Nanobody substitutions against a bacterial reactive intermediate/imine deaminase

A glutamate on one helix of this bacterial reactive intermediate/imine deaminase stands out at the binding site: the starting nanobody meets its negative charge with arginines from both CDR1 and CDR3. Every complex described here is a model, and every binding outcome is a prediction drawn from those models, not a measurement.

Target sequence: MSKPVAHYSASYKAGDLLFVSGQVGISEGSLADGVAAQTTQALANAESVLSENGLTLADVVKCTVFMTDIENFSIVNDAYAEVFGDHRPSRSAIAVKALPLGALVEIEAIAHIAGD

Starting nanobody: QVQLQESGGGLVQAGGSLRLSCAASGSISSINRMGWYRQAPGKLRELVAAIYRSGFTYYADSVKGRFTISRDNAKNTVYLQMNSLKAEDTAVYYCNARLSGSGRLYDYWGQGTQVTVSS

Numbering runs sequentially along each chain and follows no antibody scheme. The glutamate is target E47, paired with binder R33 and R98. The binder's CDR2 lies against helical residues of the target, including T40, A44, E82 and V83, while CDR3 reaches the target loop around D86. Each variant makes one substitution in the current lead, initially the starting nanobody, and is compared with it.

Variant 1. S100L replaces a CDR3 serine that hydrogen-bonds to target D86, including its backbone. Computed binding goes down sharply, and no reliable complex emerges. Leucine has no hydroxyl to make those bonds, and its bulk probably suits the acidic loop poorly.

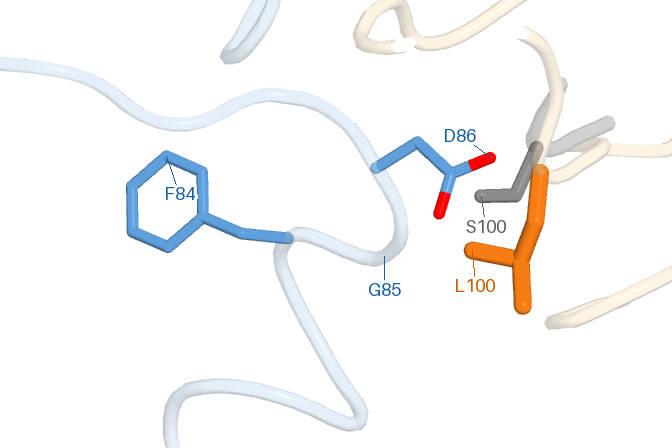
S100L beside target F84, G85 and D86, with the old side chain in gray, the new one in orange and target residues in blue. In every panel, a dashed line is a polar contact in that particular model; only those that persist from model to model count as bonds in the text.

Variant 2. G103S adds a side chain to a CDR3 glycine that only grazes target D86 and H87. The prediction is a large loss, with the binder's placement left uncertain. So light a contact explains little, but the loop may need a backbone shape that glycine adopts most easily.

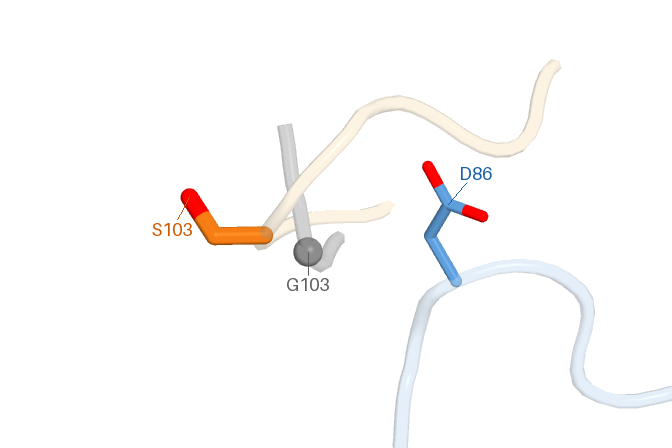
G103S near target D86, with the variant overlaid on the earlier pose.

Variant 3. G103P puts proline at the same glycine, at the edge of target D86 and H87. It comes out far behind in the prediction and has no dependable pose. Serine and rigid proline fare alike, suggesting that glycine's flexibility or lack of bulk matters here.

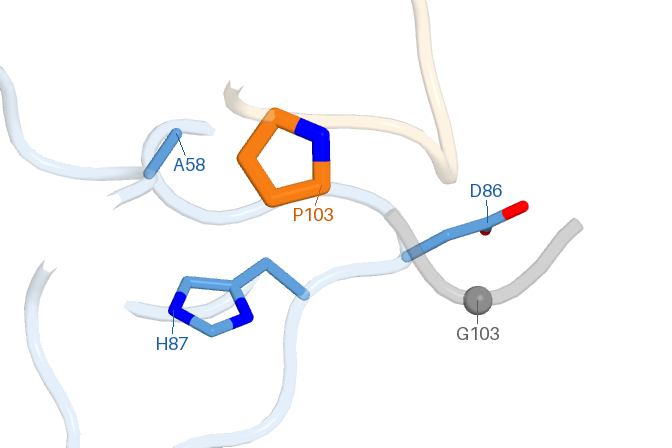
G103P near target A58, D86 and H87, with the variant overlaid on the earlier pose.

Variant 4. Y52R exchanges a CDR2 tyrosine resting against target T40 and V83 for arginine. The variant is expected to be a much weaker binder, and its docking is unresolved. Although acidic target residues lie nearby, a flexible, charged chain apparently cannot stand in for tyrosine.

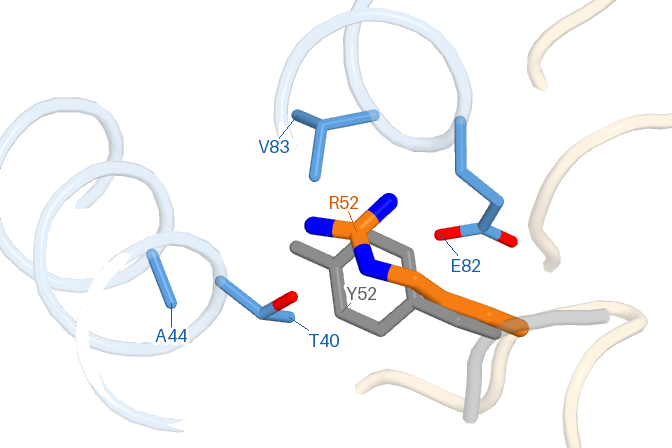
Y52R among target T40, A44, E82 and V83.

Variant 5. Y52A trims that tyrosine, which covers target T40 and V83, to a methyl group. This is computed to be strongly unfavorable, with no convincing binding mode. Removing the ring and its hydroxyl probably leaves the helical surface poorly filled.

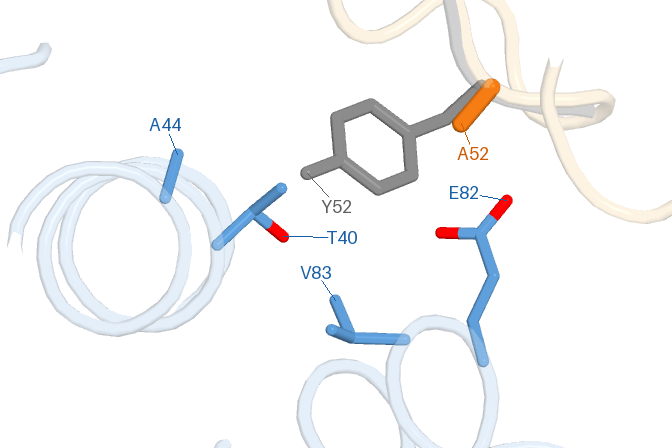
Y52A among target T40, A44, E82 and V83, with the variant overlaid on the earlier pose.

Variant 6. Y52F keeps the ring that lies on target T40 and V83 and removes only its hydroxyl. A large predicted loss follows, again without a trustworthy complex. The position seems to need the whole tyrosine, though the starting contacts show no hydrogen bond that would explain the hydroxyl's role.

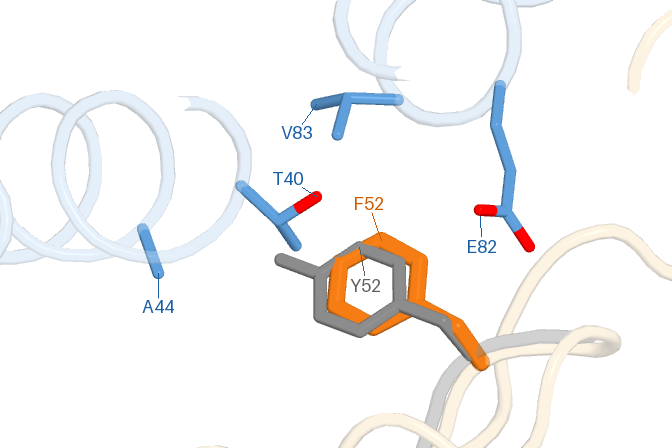
Y52F among target T40, A44, E82 and V83.

Variant 7. F56S places a small polar residue where a CDR2 phenylalanine lies across target A37, T40 and Q41. Computed binding falls steeply, and the model settles on no clear arrangement. Serine may be a poor match for the methyl groups of this patch, but without a pose the cause is uncertain.

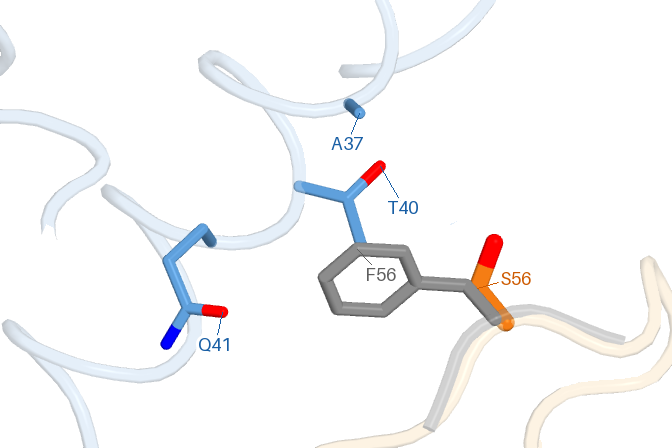
F56S by target A37, T40 and Q41, with the variant overlaid on the earlier pose.

Variant 8. S100T adds a methyl group to the serine that hydrogen-bonds to target D86. The variant lands far behind in the prediction, with no reliable placement. A hydroxyl alone is evidently not enough, and branching next to the backbone may crowd the loop or turn the hydroxyl away.

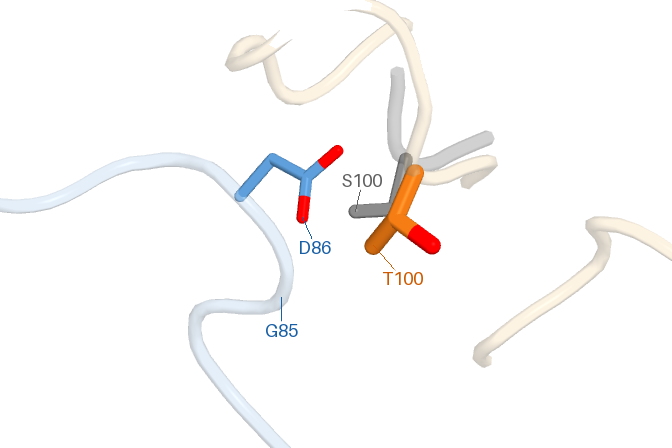
S100T beside target G85 and D86.

Variant 9. G101D changes a CDR3 glycine whose backbone hydrogen-bonds to target D86. The substitution is computed to be highly unfavorable and yields no credible complex. The new carboxylate would plausibly repel target D86, and losing glycine could also distort the turn.

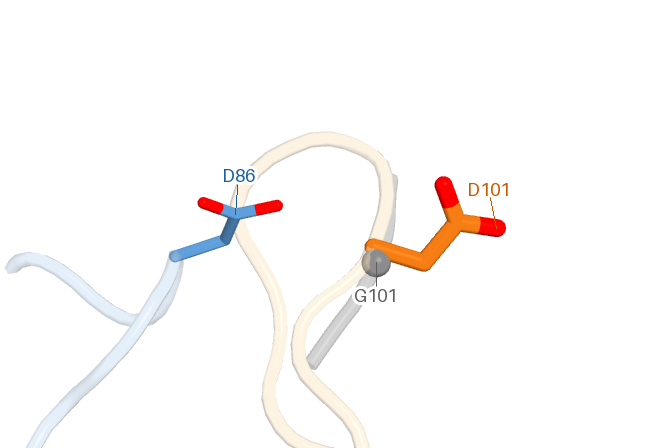
G101D beside target D86.

Variant 10. N32L replaces a CDR1 asparagine that hydrogen-bonds to the backbone of target E82. Computed binding goes up, and this variant becomes the current lead. Leucine rests against target G85, while binder L105 gains contact with target L57 and binder K64 stops packing against target S27. Nonpolar packing, here and in CDR3, may outweigh the exposed hydrogen bond that is given up.

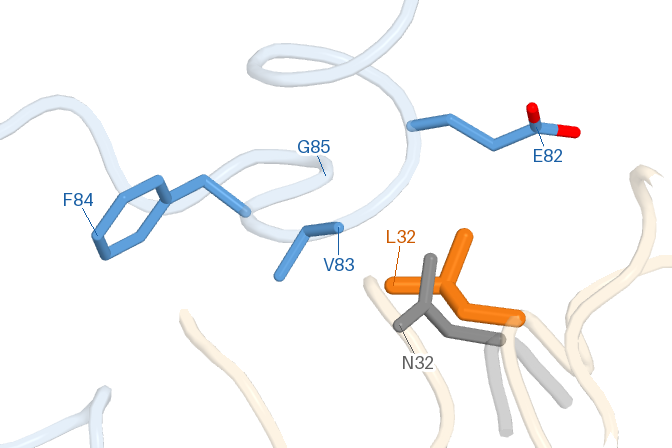
N32L beside target E82, V83, F84 and G85.

Variant 11. R53Y, made on the lead carrying N32L, changes a CDR2 arginine that just brushes target E82. The result is a predicted loss, so the arginine stays. Tyrosine touches the glutamate just as lightly. The contacts do not explain the difference, though a positive charge may help near this acidic surface even without a salt bridge.

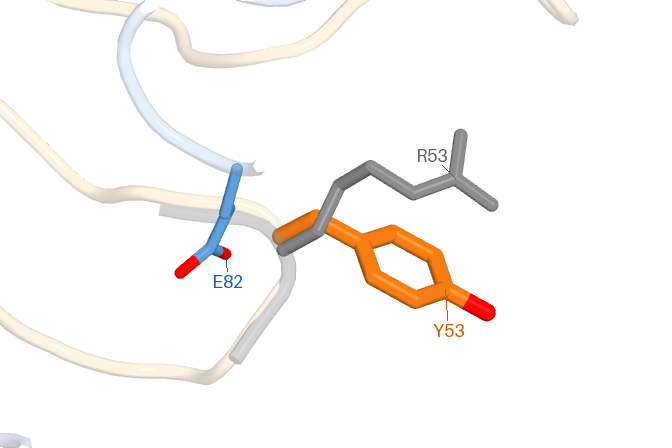
R53Y near target E82.

Variant 12. Y58I swaps a CDR2 tyrosine lying on target A44 for isoleucine. It comes out ahead in the prediction and joins N32L in the current lead. Isoleucine keeps the contact with target A44, binder Y52 gains packing on target E82, and binder F56 loses it on target Q41. A compact aliphatic group seems sufficient over the alanine and may let CDR2 settle differently.

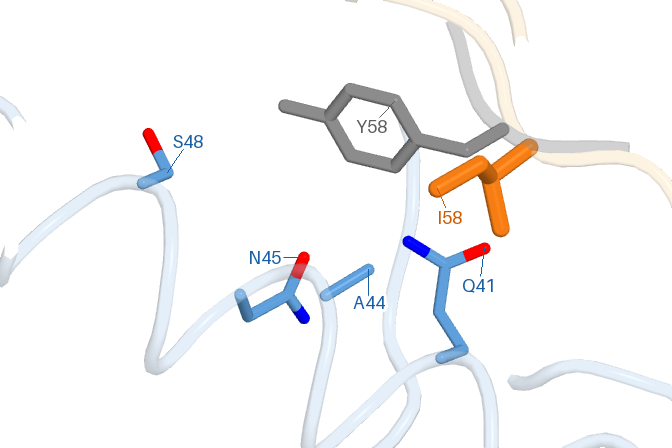
Y58I among target Q41, A44, N45 and S48.

Variant 13. S54P alters a CDR2 serine that hydrogen-bonds to target E82 through both its backbone and its side chain. The variant is expected to bind far more weakly and is not kept. Proline still touches the glutamate, but it has neither a backbone NH nor a hydroxyl, which likely accounts for the loss, along with any strain on the turn.

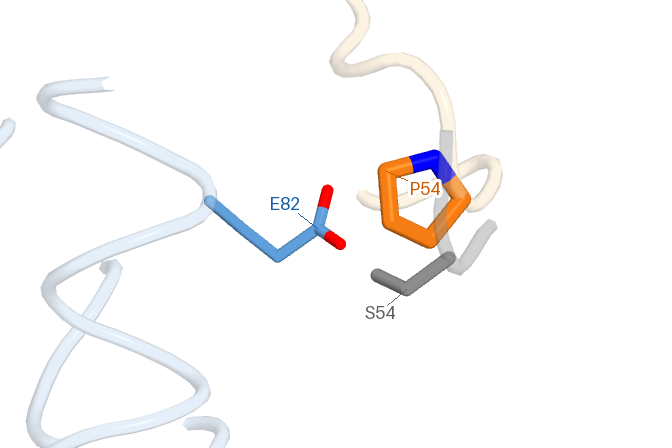
S54P beside target E82.

Variant 14. L105W enlarges a CDR3 leucine nestled against target L57, A58 and H87. Computed binding drops a long way, and the leucine remains. Tryptophan still meets target L57 and A58 but loses H87, suggesting that the broad indole cannot seat in a recess that fits leucine.

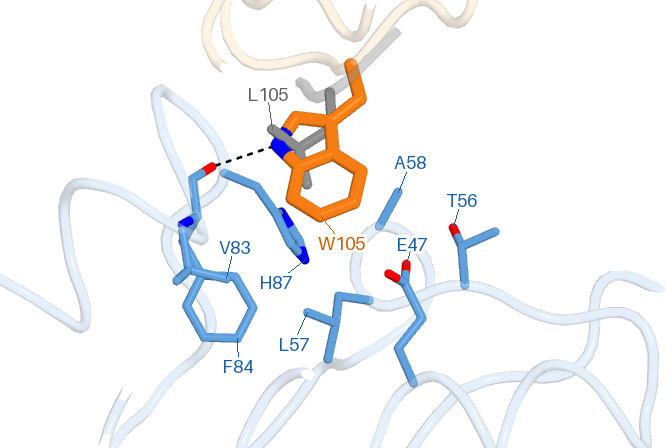
L105W among target E47, L57, A58, F84 and H87.

Variant 15. R98I replaces the CDR3 arginine that forms a salt bridge with target E47. The predicted loss is large, and no well-defined complex results. Isoleucine offers neither the charge nor the reach, and probably leaves the glutamate partly covered and short of a partner.

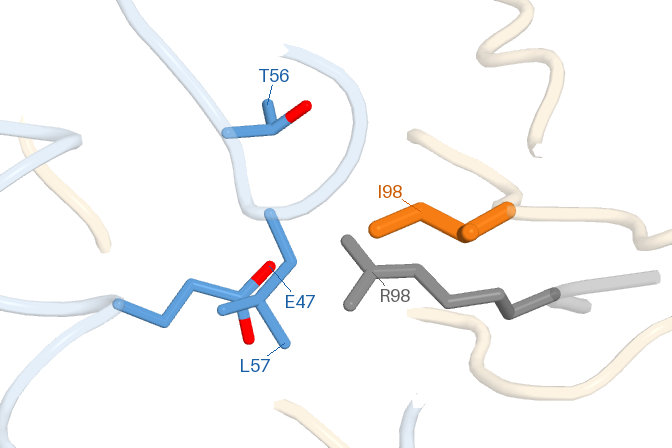
R98I near target E47, T56 and L57.

Variant 16. F56A cuts back the CDR2 phenylalanine, which in the current lead lies on target A37 and T40. This brings a predicted gain, and F56A is carried forward with N32L and Y58I. Alanine sits against target T40 and Q41, and the interface shifts. Binder Y52 leaves target T40 and E82 to pack on A44 and hydrogen-bond to E47; binder L47 meets target S51; binder L32 loses target G85. Removing the ring may allow this reseating. Serine's earlier loss could reflect its polarity, but it was tested before N32L and Y58I, so the background may matter too.

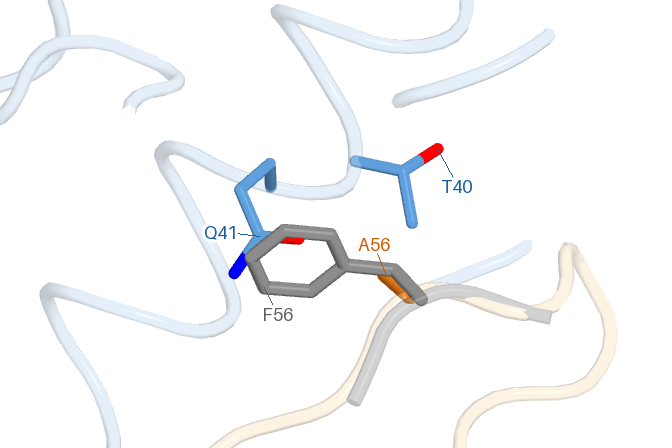
F56A beside target T40 and Q41, with the old binder overlaid on the new pose.

Variant 17. R98H puts histidine in place of the arginine paired with target E47. It is computed to be strongly unfavorable, leaving the current lead unchanged. Histidine touches target L57 and makes no salt bridge, and added packing of binder Y52 on target T40 and binder L105 on target F84 does not compensate. Short and mostly neutral, histidine likely shares isoleucine's inability to pair with the glutamate.

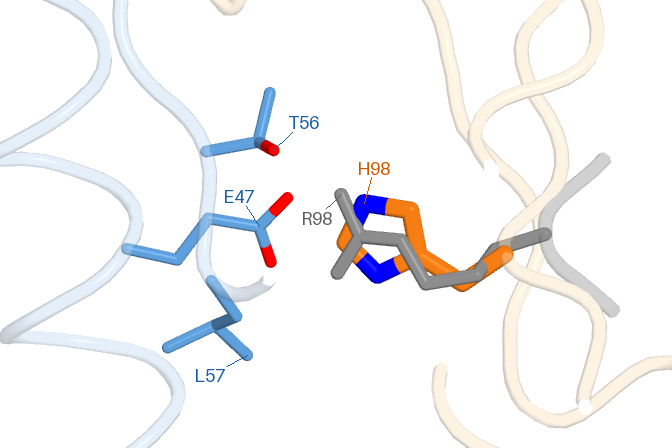
R98H near target E47, T56 and L57.

Variant 18. S100N changes the CDR3 serine, which now packs against target G85 and D86. The variant comes out behind in the prediction and is set aside. Asparagine keeps that packing and adds a hydrogen bond to the backbone of target D86, but binder G101 loses its own backbone bond to D86. Taken with leucine and threonine, this suggests that side chains larger than serine disturb the fit between the loops.

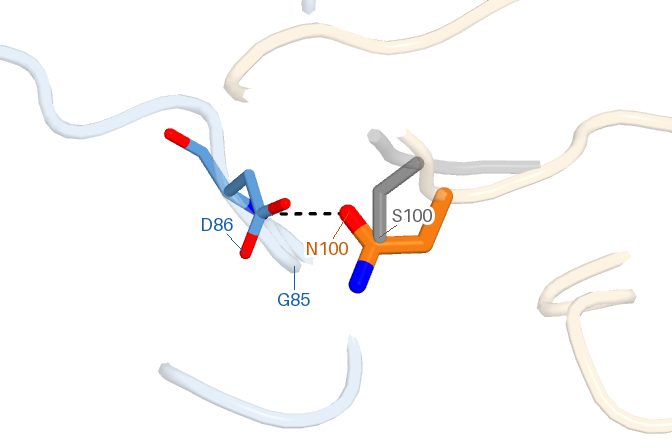
S100N beside target G85 and D86.

The best design overall carries N32L, Y58I and F56A. It is expected to be a much stronger binder than the starting nanobody, and its interface is modeled with confidence.

Final nanobody: QVQLQESGGGLVQAGGSLRLSCAASGSISSILRMGWYRQAPGKLRELVAAIYRSGATIYADSVKGRFTISRDNAKNTVYLQMNSLKAEDTAVYYCNARLSGSGRLYDYWGQGTQVTVSS

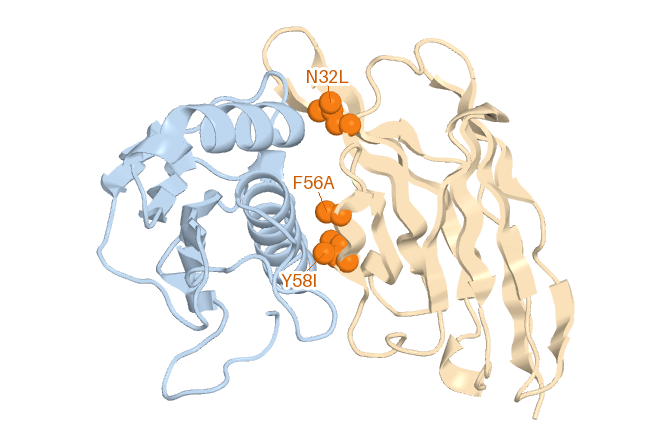
The final complex, with the target in pale blue, the binder in pale orange and the side chains that differ from the start as orange spheres.

The predictions favor a binder that surrounds target E47 with complementary groups: long, positive side chains at binder R33 and R98, and the tyrosine at 52, which also covers target A44 and V83. Isoleucine or histidine at 98 and arginine, alanine or phenylalanine at 52 all bring large predicted losses, while R33 is untested. Along the target helix from T40 to S48, they favor compact nonpolar residues, alanine at binder 56 and isoleucine at 58, although alanine is tested only alongside the other retained substitutions. Leucine is preferred to asparagine at binder 32, even though its direct contact does not persist.

Near target E82, the predictions favor keeping binder R53 and S54 over tyrosine and proline, respectively. Against the target's D86 loop, they favor small residues, binder S100, G101 and G103, with the leucine-sized L105 fitted against target L57, A58 and H87. The changes to avoid are added bulk or rigidity in this part of CDR3, a negative charge beside target D86, and the removal of binder R98 or Y52 from around target E47.